Researcher: The target is an adhesin biosynthesis transcription regulatory family protein from the Vibrio harveyi group: MNEKRLRELVSLTTTHSENLVDALVEHICRGVSQQEAAERFGVKESAVSRLASQVYLANKEYLRELVSLTNTRSDAVVEAVIEHICLGISQPKAAAHHGVKQPAVARLVSQLYKLDKKIEHLGKLRQHKSGS

The starting nanobody, numbered sequentially along its chain: QVQLQESGGGLVQPGGSLTLSCAASGYFTFNIEMGWFRQAPGKENEGVAAIRISDGSTTYADSVKGRFTISRDNAKDTVYLRMNSLKPEDTAIYYCASLAYNFLTGKPYAYWGQGTQVTVSS

Predicted starting complex, target first:
């Protein structure tokens, strides 16, 4: 899940070498330091850091697109959810930080997971040319 | 709802078995390792078992090795702790924990569930 998801997010950015993507996977999914991952794959540490930042922004942009498919009107709830999902802040803390109730955060998180699963399923159907 | 949700705790007799589960929000969070800690009254937190998400490798505390098994549902970012041959000293609040990547710091960070009570009484 984590590695597949990371590679999908990378594909939403510019083209990168296989070694750089492999270094990022070691860093983000396996907890290897940025420096050690860069050394293992013969890439610059700064390139790993830059790609990690690009993935973070791509993940945020994707989440904002999913939010646009919901009826959520509260910017504060949206920002709490992004903080929770993208930065790993707990739902209670993210809710408090943005002055919203935890049930509202939990509800939007659930909606986004359901939407993401629907999009994955629809993507598989659109790739199925012989059955259409 | 919380990012990690434990379930499966309860009261059991010595020698009995329980299975704990922990569901993570998972798909949008890059979990590196997940596991279980426990805290008995008046004692410090003790690491119990952990599983690496990337390759499924496991580690166990010596006190539970051979009795407890950690496993993972590949489809749902859910981990399980199967506890066999339970002893009174296994009585504790069991916390699911995850080590995940933090994009702001570029380093891993830990997050926990709220805990589930396991009581082993004679």
């Amino acid at each position: 899940m984590n590695e597949k998801r990371l590679r999908e997010l990378v594909s939403l950015t510019t083209t990168h070498s296989e070694n750089l993507v492999d270094a990022l996977v070691e860093h983000i999914c396996r907890g290897v330091s940025q420096q050690e991952a860069a050394e293992r794959f013969g890439v610059k540490e700064s390139a790993v850091s830059r790609l990690a930042s690009q993935v973070y922004l791509a993940n945020k942009e994707y989440l904002r697109e999913l939010v646009s498919l919901t009826n959520t009107r509260s910017d504060a709830v949206v920002e709490a959810v992004i903080e929770h999902i993208c930065l790993g802040i707990s739902q209670p803390k993210a809710a408090a930080h943005h002055g919203v109730k935890q049930p509202a955060v939990a509800r939007l998180v659930s909606q986004l997971y359901k939407l993401d699963k629907k999009i994955e399923h629809l993507g598989k159907l659109r790739q199925h040319k012989s059955g259409s | 709802q919380v990012q990690l949700q434990e379930s499966g705790g309860g009261l059991v007799q010595p020698g009995g078995s329980l299975t704990l589960s922990c569901a993570a929000s998972g798909y949008f969070t890059f979990n590196i390792e997940m596991g279980w800690f426990r805290q008995a009254p008046g004692k410090e937190n003790e690491g119990v078992a952990a599983i690496r998400i990337s390759d499924g490798s496991t580690t166990y505390a010596d006190s539970v090795k051979g009795r407890f098994t950690i496993s993972r549902d590949n489809a749902k970012d859910t981990v399980y702790l199967r506890m066999n041959s339970l002893k009174p000293e296994d009585t504790a609040i069991y916390y699911c924990a995850s080590l995940a990547y933090n994009f702001l710091t570029g380093k891993p960070y830990a997050y926990w569930g709220q805990g589930t009570q396991v009581t082993v009484s004679s």

Modeller: All structures and binding effects here are computed, and none has been tested experimentally.

Researcher: Binder F28, in CDR1, packs against target Y62, L63, L66, I85, L112, Y113 and D116. Does F to T at position 28 help or hinder?

Modeller: It is predicted to hinder badly, leaving no reliable pose. Threonine is probably too small and polar for this largely hydrophobic pocket.

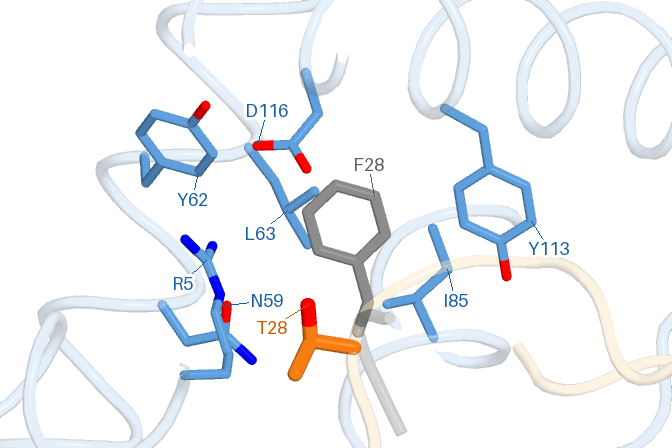
F to T at 28 near target Y62, L63 and I85, with the old side chain gray, the new orange and target residues blue. The close-ups each come from a single predicted structure, whose polar contacts are dashed; some don't hold up in repeat predictions, and the text doesn't count them.

Researcher: Binder L104, in CDR3, touches target L87. Does L to Y at position 104 bind more poorly than the running best?

Modeller: Yes, far more poorly in the prediction, with no settled placement. A rigid ring may fit badly where two leucines met.

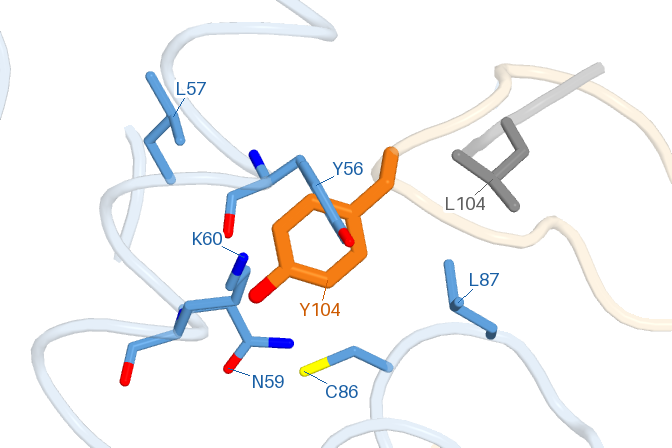
L to Y at 104 near target C86 and L87.

Researcher: Binder Y101, in CDR3, hydrogen-bonds to target H27 and packs against H27 and I28. Does Y to A at position 101 make a better binder?

Modeller: No, a much poorer one is predicted, without a dependable pose. Alanine presumably sacrifices both the hydrogen bond and the ring's packing.

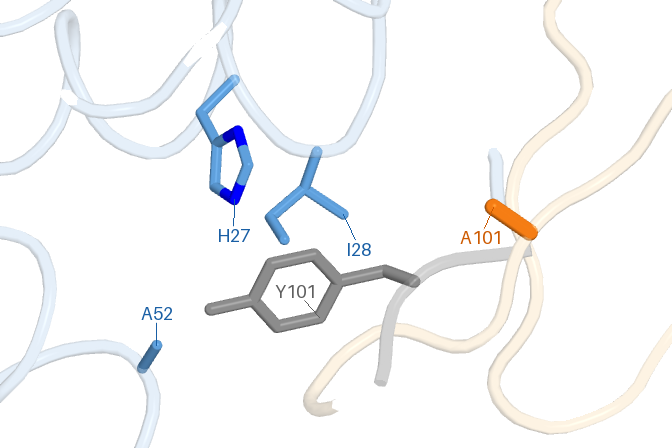
Y to A at 101 near target H27 and I28.

Researcher: Binder Y27, in CDR1, rests against target R5 and D116. Is Y to V at position 27 weaker or stronger?

Modeller: Much weaker, the model suggests, and its placement is uncertain. Valine may be too short to reach the target.

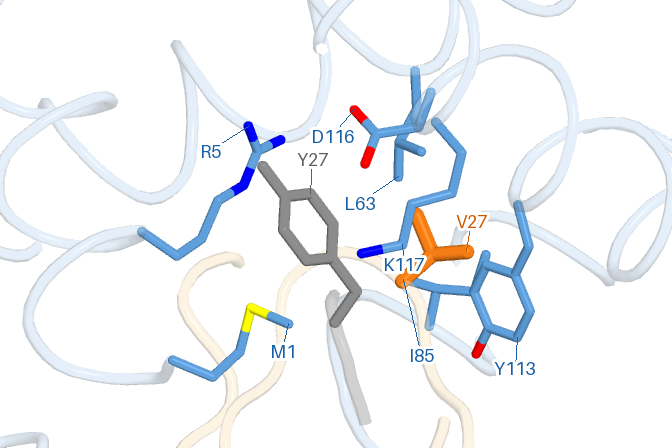
Y to V at 27 near target R5 and D116.

Researcher: Binder F103, in CDR3, packs against target I28, V55 and Y56. What is your verdict on F to Q at position 103?

Modeller: A large predicted hindrance, with no convincing pose. A polar amide likely suits that hydrophobic patch poorly.

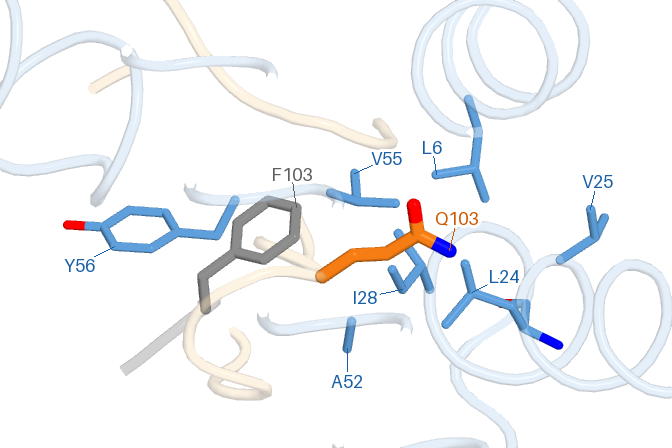
F to Q at 103 near target I28, V55 and Y56.

Researcher: Take F to W at position 28, L to Y at 104 and F replacing Y at 109. Binder F28 fills its pocket, L104 touches target L87, and Y109, in CDR3, hydrogen-bonds to target G88's backbone. Is this mutant poorer?

Modeller: Yes, it is predicted far poorer and has no reliable pose. Tyrosine at 104 is already damaging alone, so the other mutations cannot be judged.

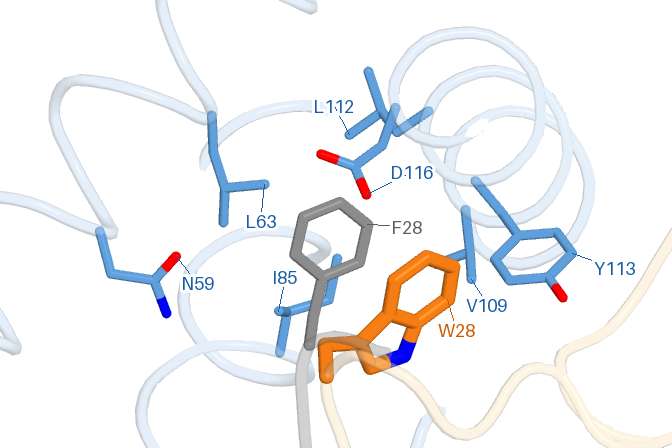
F to W at 28 near target L63, I85 and Y113.

Researcher: Binder N102, in CDR3, only grazes target L87. Does N to R at position 102 improve on the running best?

Modeller: No, computed binding is much poorer, with no clear placement. That faint contact doesn't explain it, though arginine's bulk or charge might.

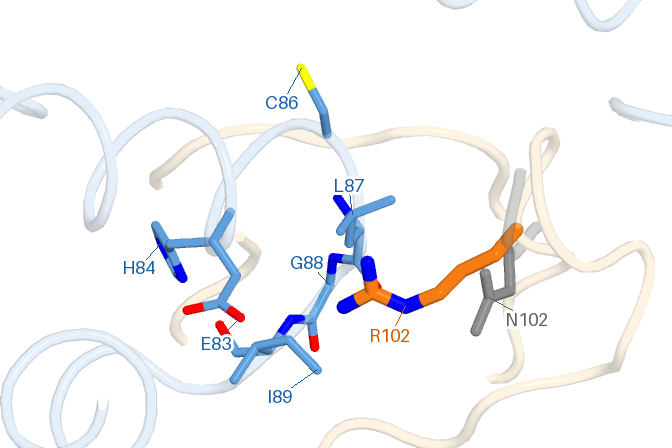
N to R at 102 near target L87 and G88.

Researcher: Consider N to S at position 31, L to N at 104 and G to A at 106. Binder N31, in CDR1, hydrogen-bonds through its backbone to target N2; in CDR3, L104 meets target L87 and G106 brushes target H27. Weaker or stronger?

Modeller: Weaker, by prediction, with no trustworthy pose. Losing leucine's hydrophobic contact could contribute, but no mutation is isolated.

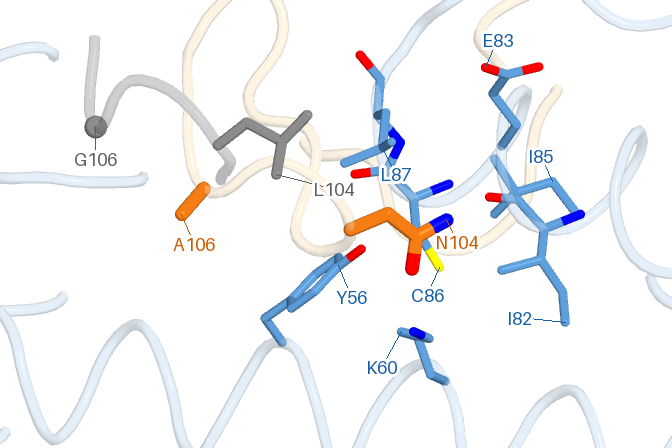
L to N at 104 and G to A at 106, with target Y56, C86 and L87.

Researcher: Now Y to I at position 27, F to L at 28 and N to M at 31. Binder Y27 touches target R5 and D116, F28 occupies the pocket, and N31 bonds to target N2. Help or hindrance?

Modeller: A predicted help, and this becomes the running best. Binder I27 takes over part of the pocket, against target I85, L112, Y113 and D116, while L28 sits against target N59 and Y62. Binder M31 keeps the backbone bond. The loop seems to repack with two hydrophobic side chains sharing the area, though no single mutation can claim the gain.

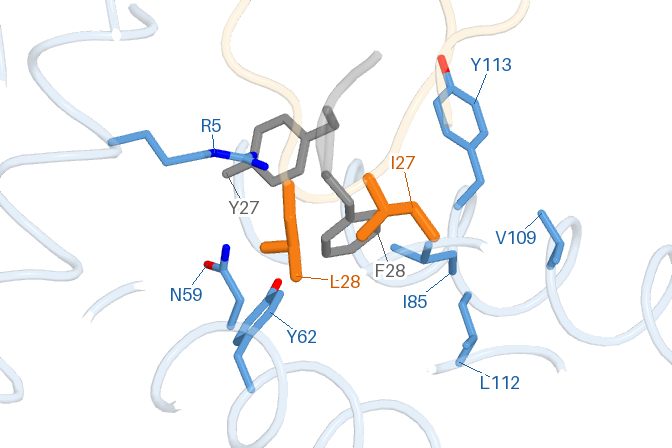
Y to I at 27 and F to L at 28 near target Y62, I85 and Y113.

Researcher: Binder I32, in CDR1, lies against target C29, R30 and G31. Is I to L at position 32 poorer than the running best?

Modeller: Yes, far poorer in the model, with no stable placement. Both are hydrophobic and equal in size, so isoleucine's branching near the backbone may matter.

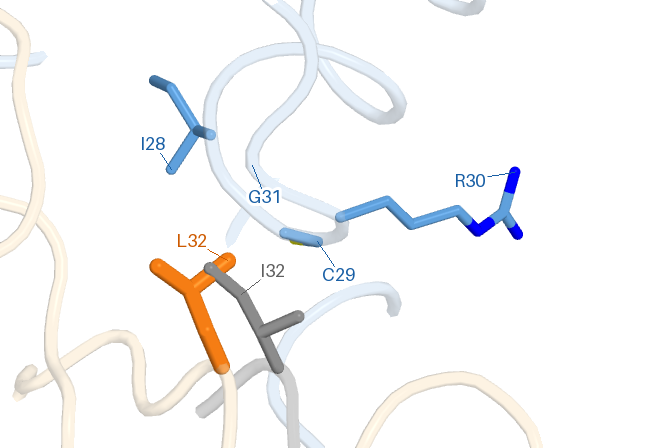
I to L at 32 near target C29, R30 and G31.

Researcher: Binder I27 contacts target I85, L112, Y113 and D116. Is I to F at position 27 the better binder?

Modeller: Yes, it is predicted better and becomes the running best. The ring keeps those contacts and adds target L63 and L66, probably filling the pocket more fully. Binder L28 also gains target I85. Apparently this outweighs losing binder S25's contact with target Y113 and binder D77's salt bridge with target K117.

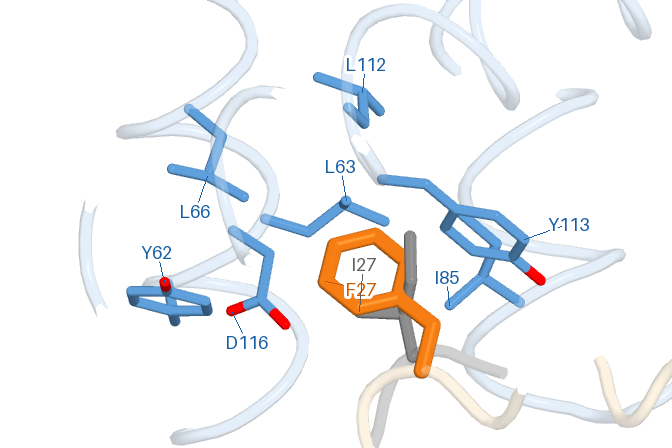
I to F at 27 near target L63, L66 and Y113.

Researcher: Binder Y111, in CDR3, scarcely reaches target G88. Is Y to R at position 111 a weaker or stronger partner?

Modeller: Much weaker, it appears from the prediction. The arginine only skims target H84, while binder F30 and Y109 gain contacts with target L9 and G88 respectively. These changes don't explain the loss.

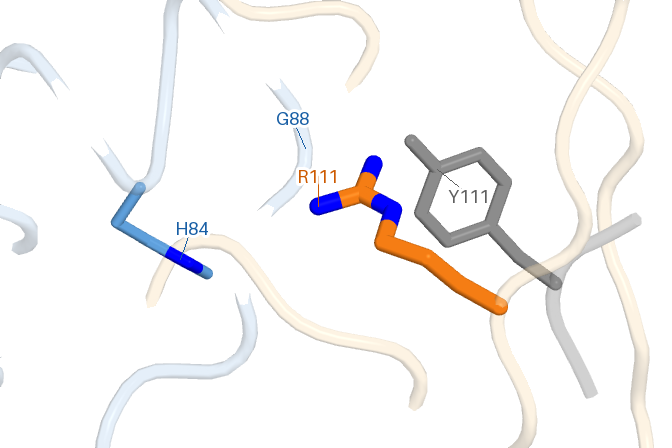
Y to R at 111 near target H84 and G88.

Researcher: Binder L28 packs against target N59, Y62, L63 and I85, and its backbone hydrogen-bonds to N59. What is your verdict on L to F at position 28?

Modeller: A predicted hindrance. Phenylalanine touches the same residues, and binder F30 gains target L9, but the backbone bond disappears. With binder F27 in the pocket, a second ring may shift the loop unfavorably.

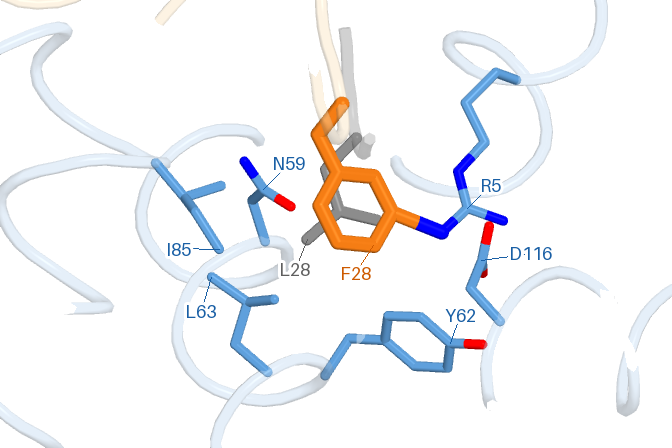
L to F at 28 near target N59, Y62 and I85.

Researcher: Take F to V at position 30, I to S at 32 and S to D at 54. In CDR1, binder F30 contacts target N2, L6 and I28, and I32 contacts target C29 to G31; S54, in CDR2, touches target R30. Is this mutant poorer?

Modeller: Yes, expected binding falls sharply, with no credible pose. Shrinking two hydrophobic side chains may be responsible, but the three effects cannot be separated.

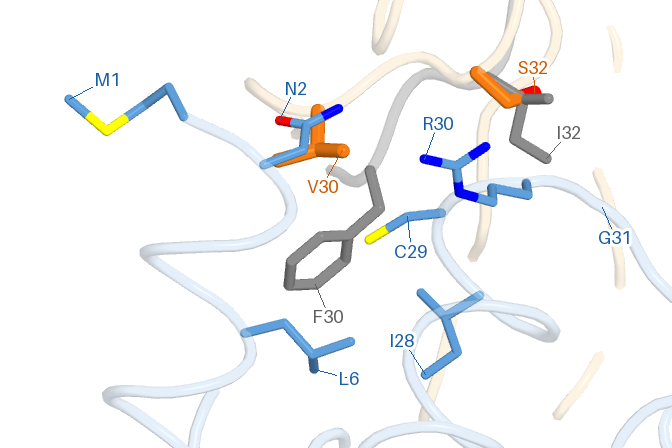
F to V at 30 and I to S at 32 near target L6, I28 and R30.

Researcher: In the running best, binder Y109 makes no consistent target contact. Does Y to K at position 109 bind better?

Modeller: Yes, according to the prediction, and it becomes the running best. Lysine hydrogen-bonds to the backbone of target G88. Its flexible chain plausibly brings the amine to that loop more easily than tyrosine places its hydroxyl.

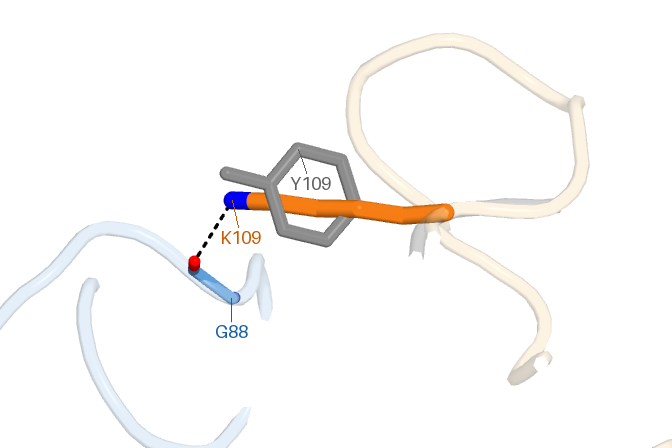
Y to K at 109 near target G88.

Researcher: Consider L to F at position 28, I to V at 32 and F to L at 103. Binder L28 contacts target N59, Y62, L63 and I85; I32 meets target C29 to G31; and F103 meets target I28, V55 and Y56. Weaker or stronger?

Modeller: Far weaker in the model, with no reliable pose. Phenylalanine at 28 already hurts alone; the smaller side chains at 32 and 103 may add to that.

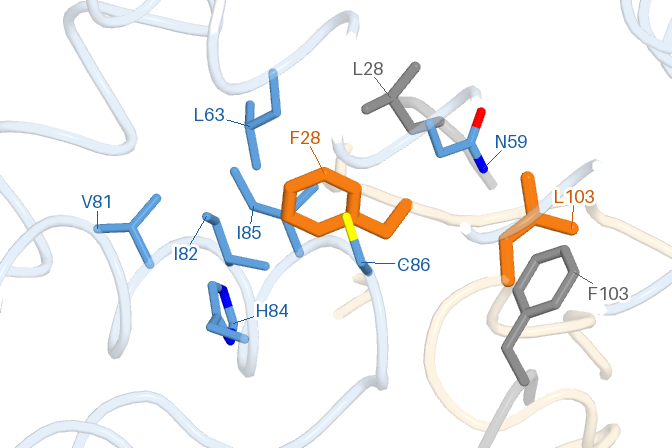
L to F at 28 and F to L at 103, with target N59, L63 and I85.

Researcher: Which design is best overall?

Modeller: The one carrying F27, L28, M31 and K109. It is predicted to bind far better than the start, with moderate confidence in its interface: QVQLQESGGGLVQPGGSLTLSCAASGFLTFMIEMGWFRQAPGKENEGVAAIRISDGSTTYADSVKGRFTISRDNAKDTVYLRMNSLKPEDTAIYYCASLAYNFLTGKPKAYWGQGTQVTVSS

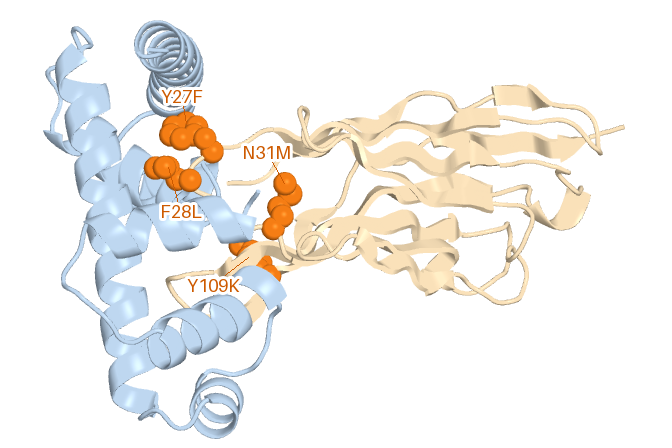
The final complex, target pale blue and binder pale orange, with changed side chains as orange spheres.

Researcher: What does this target want from a binder?

Modeller: The predictions favor hydrophobic packing on its helices. Binder position 27 suits phenylalanine, filling the pocket around target L63, L66, I85, L112 and Y113, with leucine beside it at 28. They also favor keeping binder F30 against target L6 and I28, I32 against target C29 to G31, F103 against target V55 and Y56, and L104 against target L87.

Hydrogen bonds complete the modelled interface, including binder Y101 to target H27, binder M31's backbone to target N2, and binder R52, N102 and K109 to the backbones of target R30, L87 and G88 respectively.

The predictions disfavor valine at 27, threonine at 28, phenylalanine at both, leucine at 32, alanine at 101, glutamine at 103 and tyrosine at 104. They also argue against arginine at 102 or 111, even though the original residues there hardly touch the target.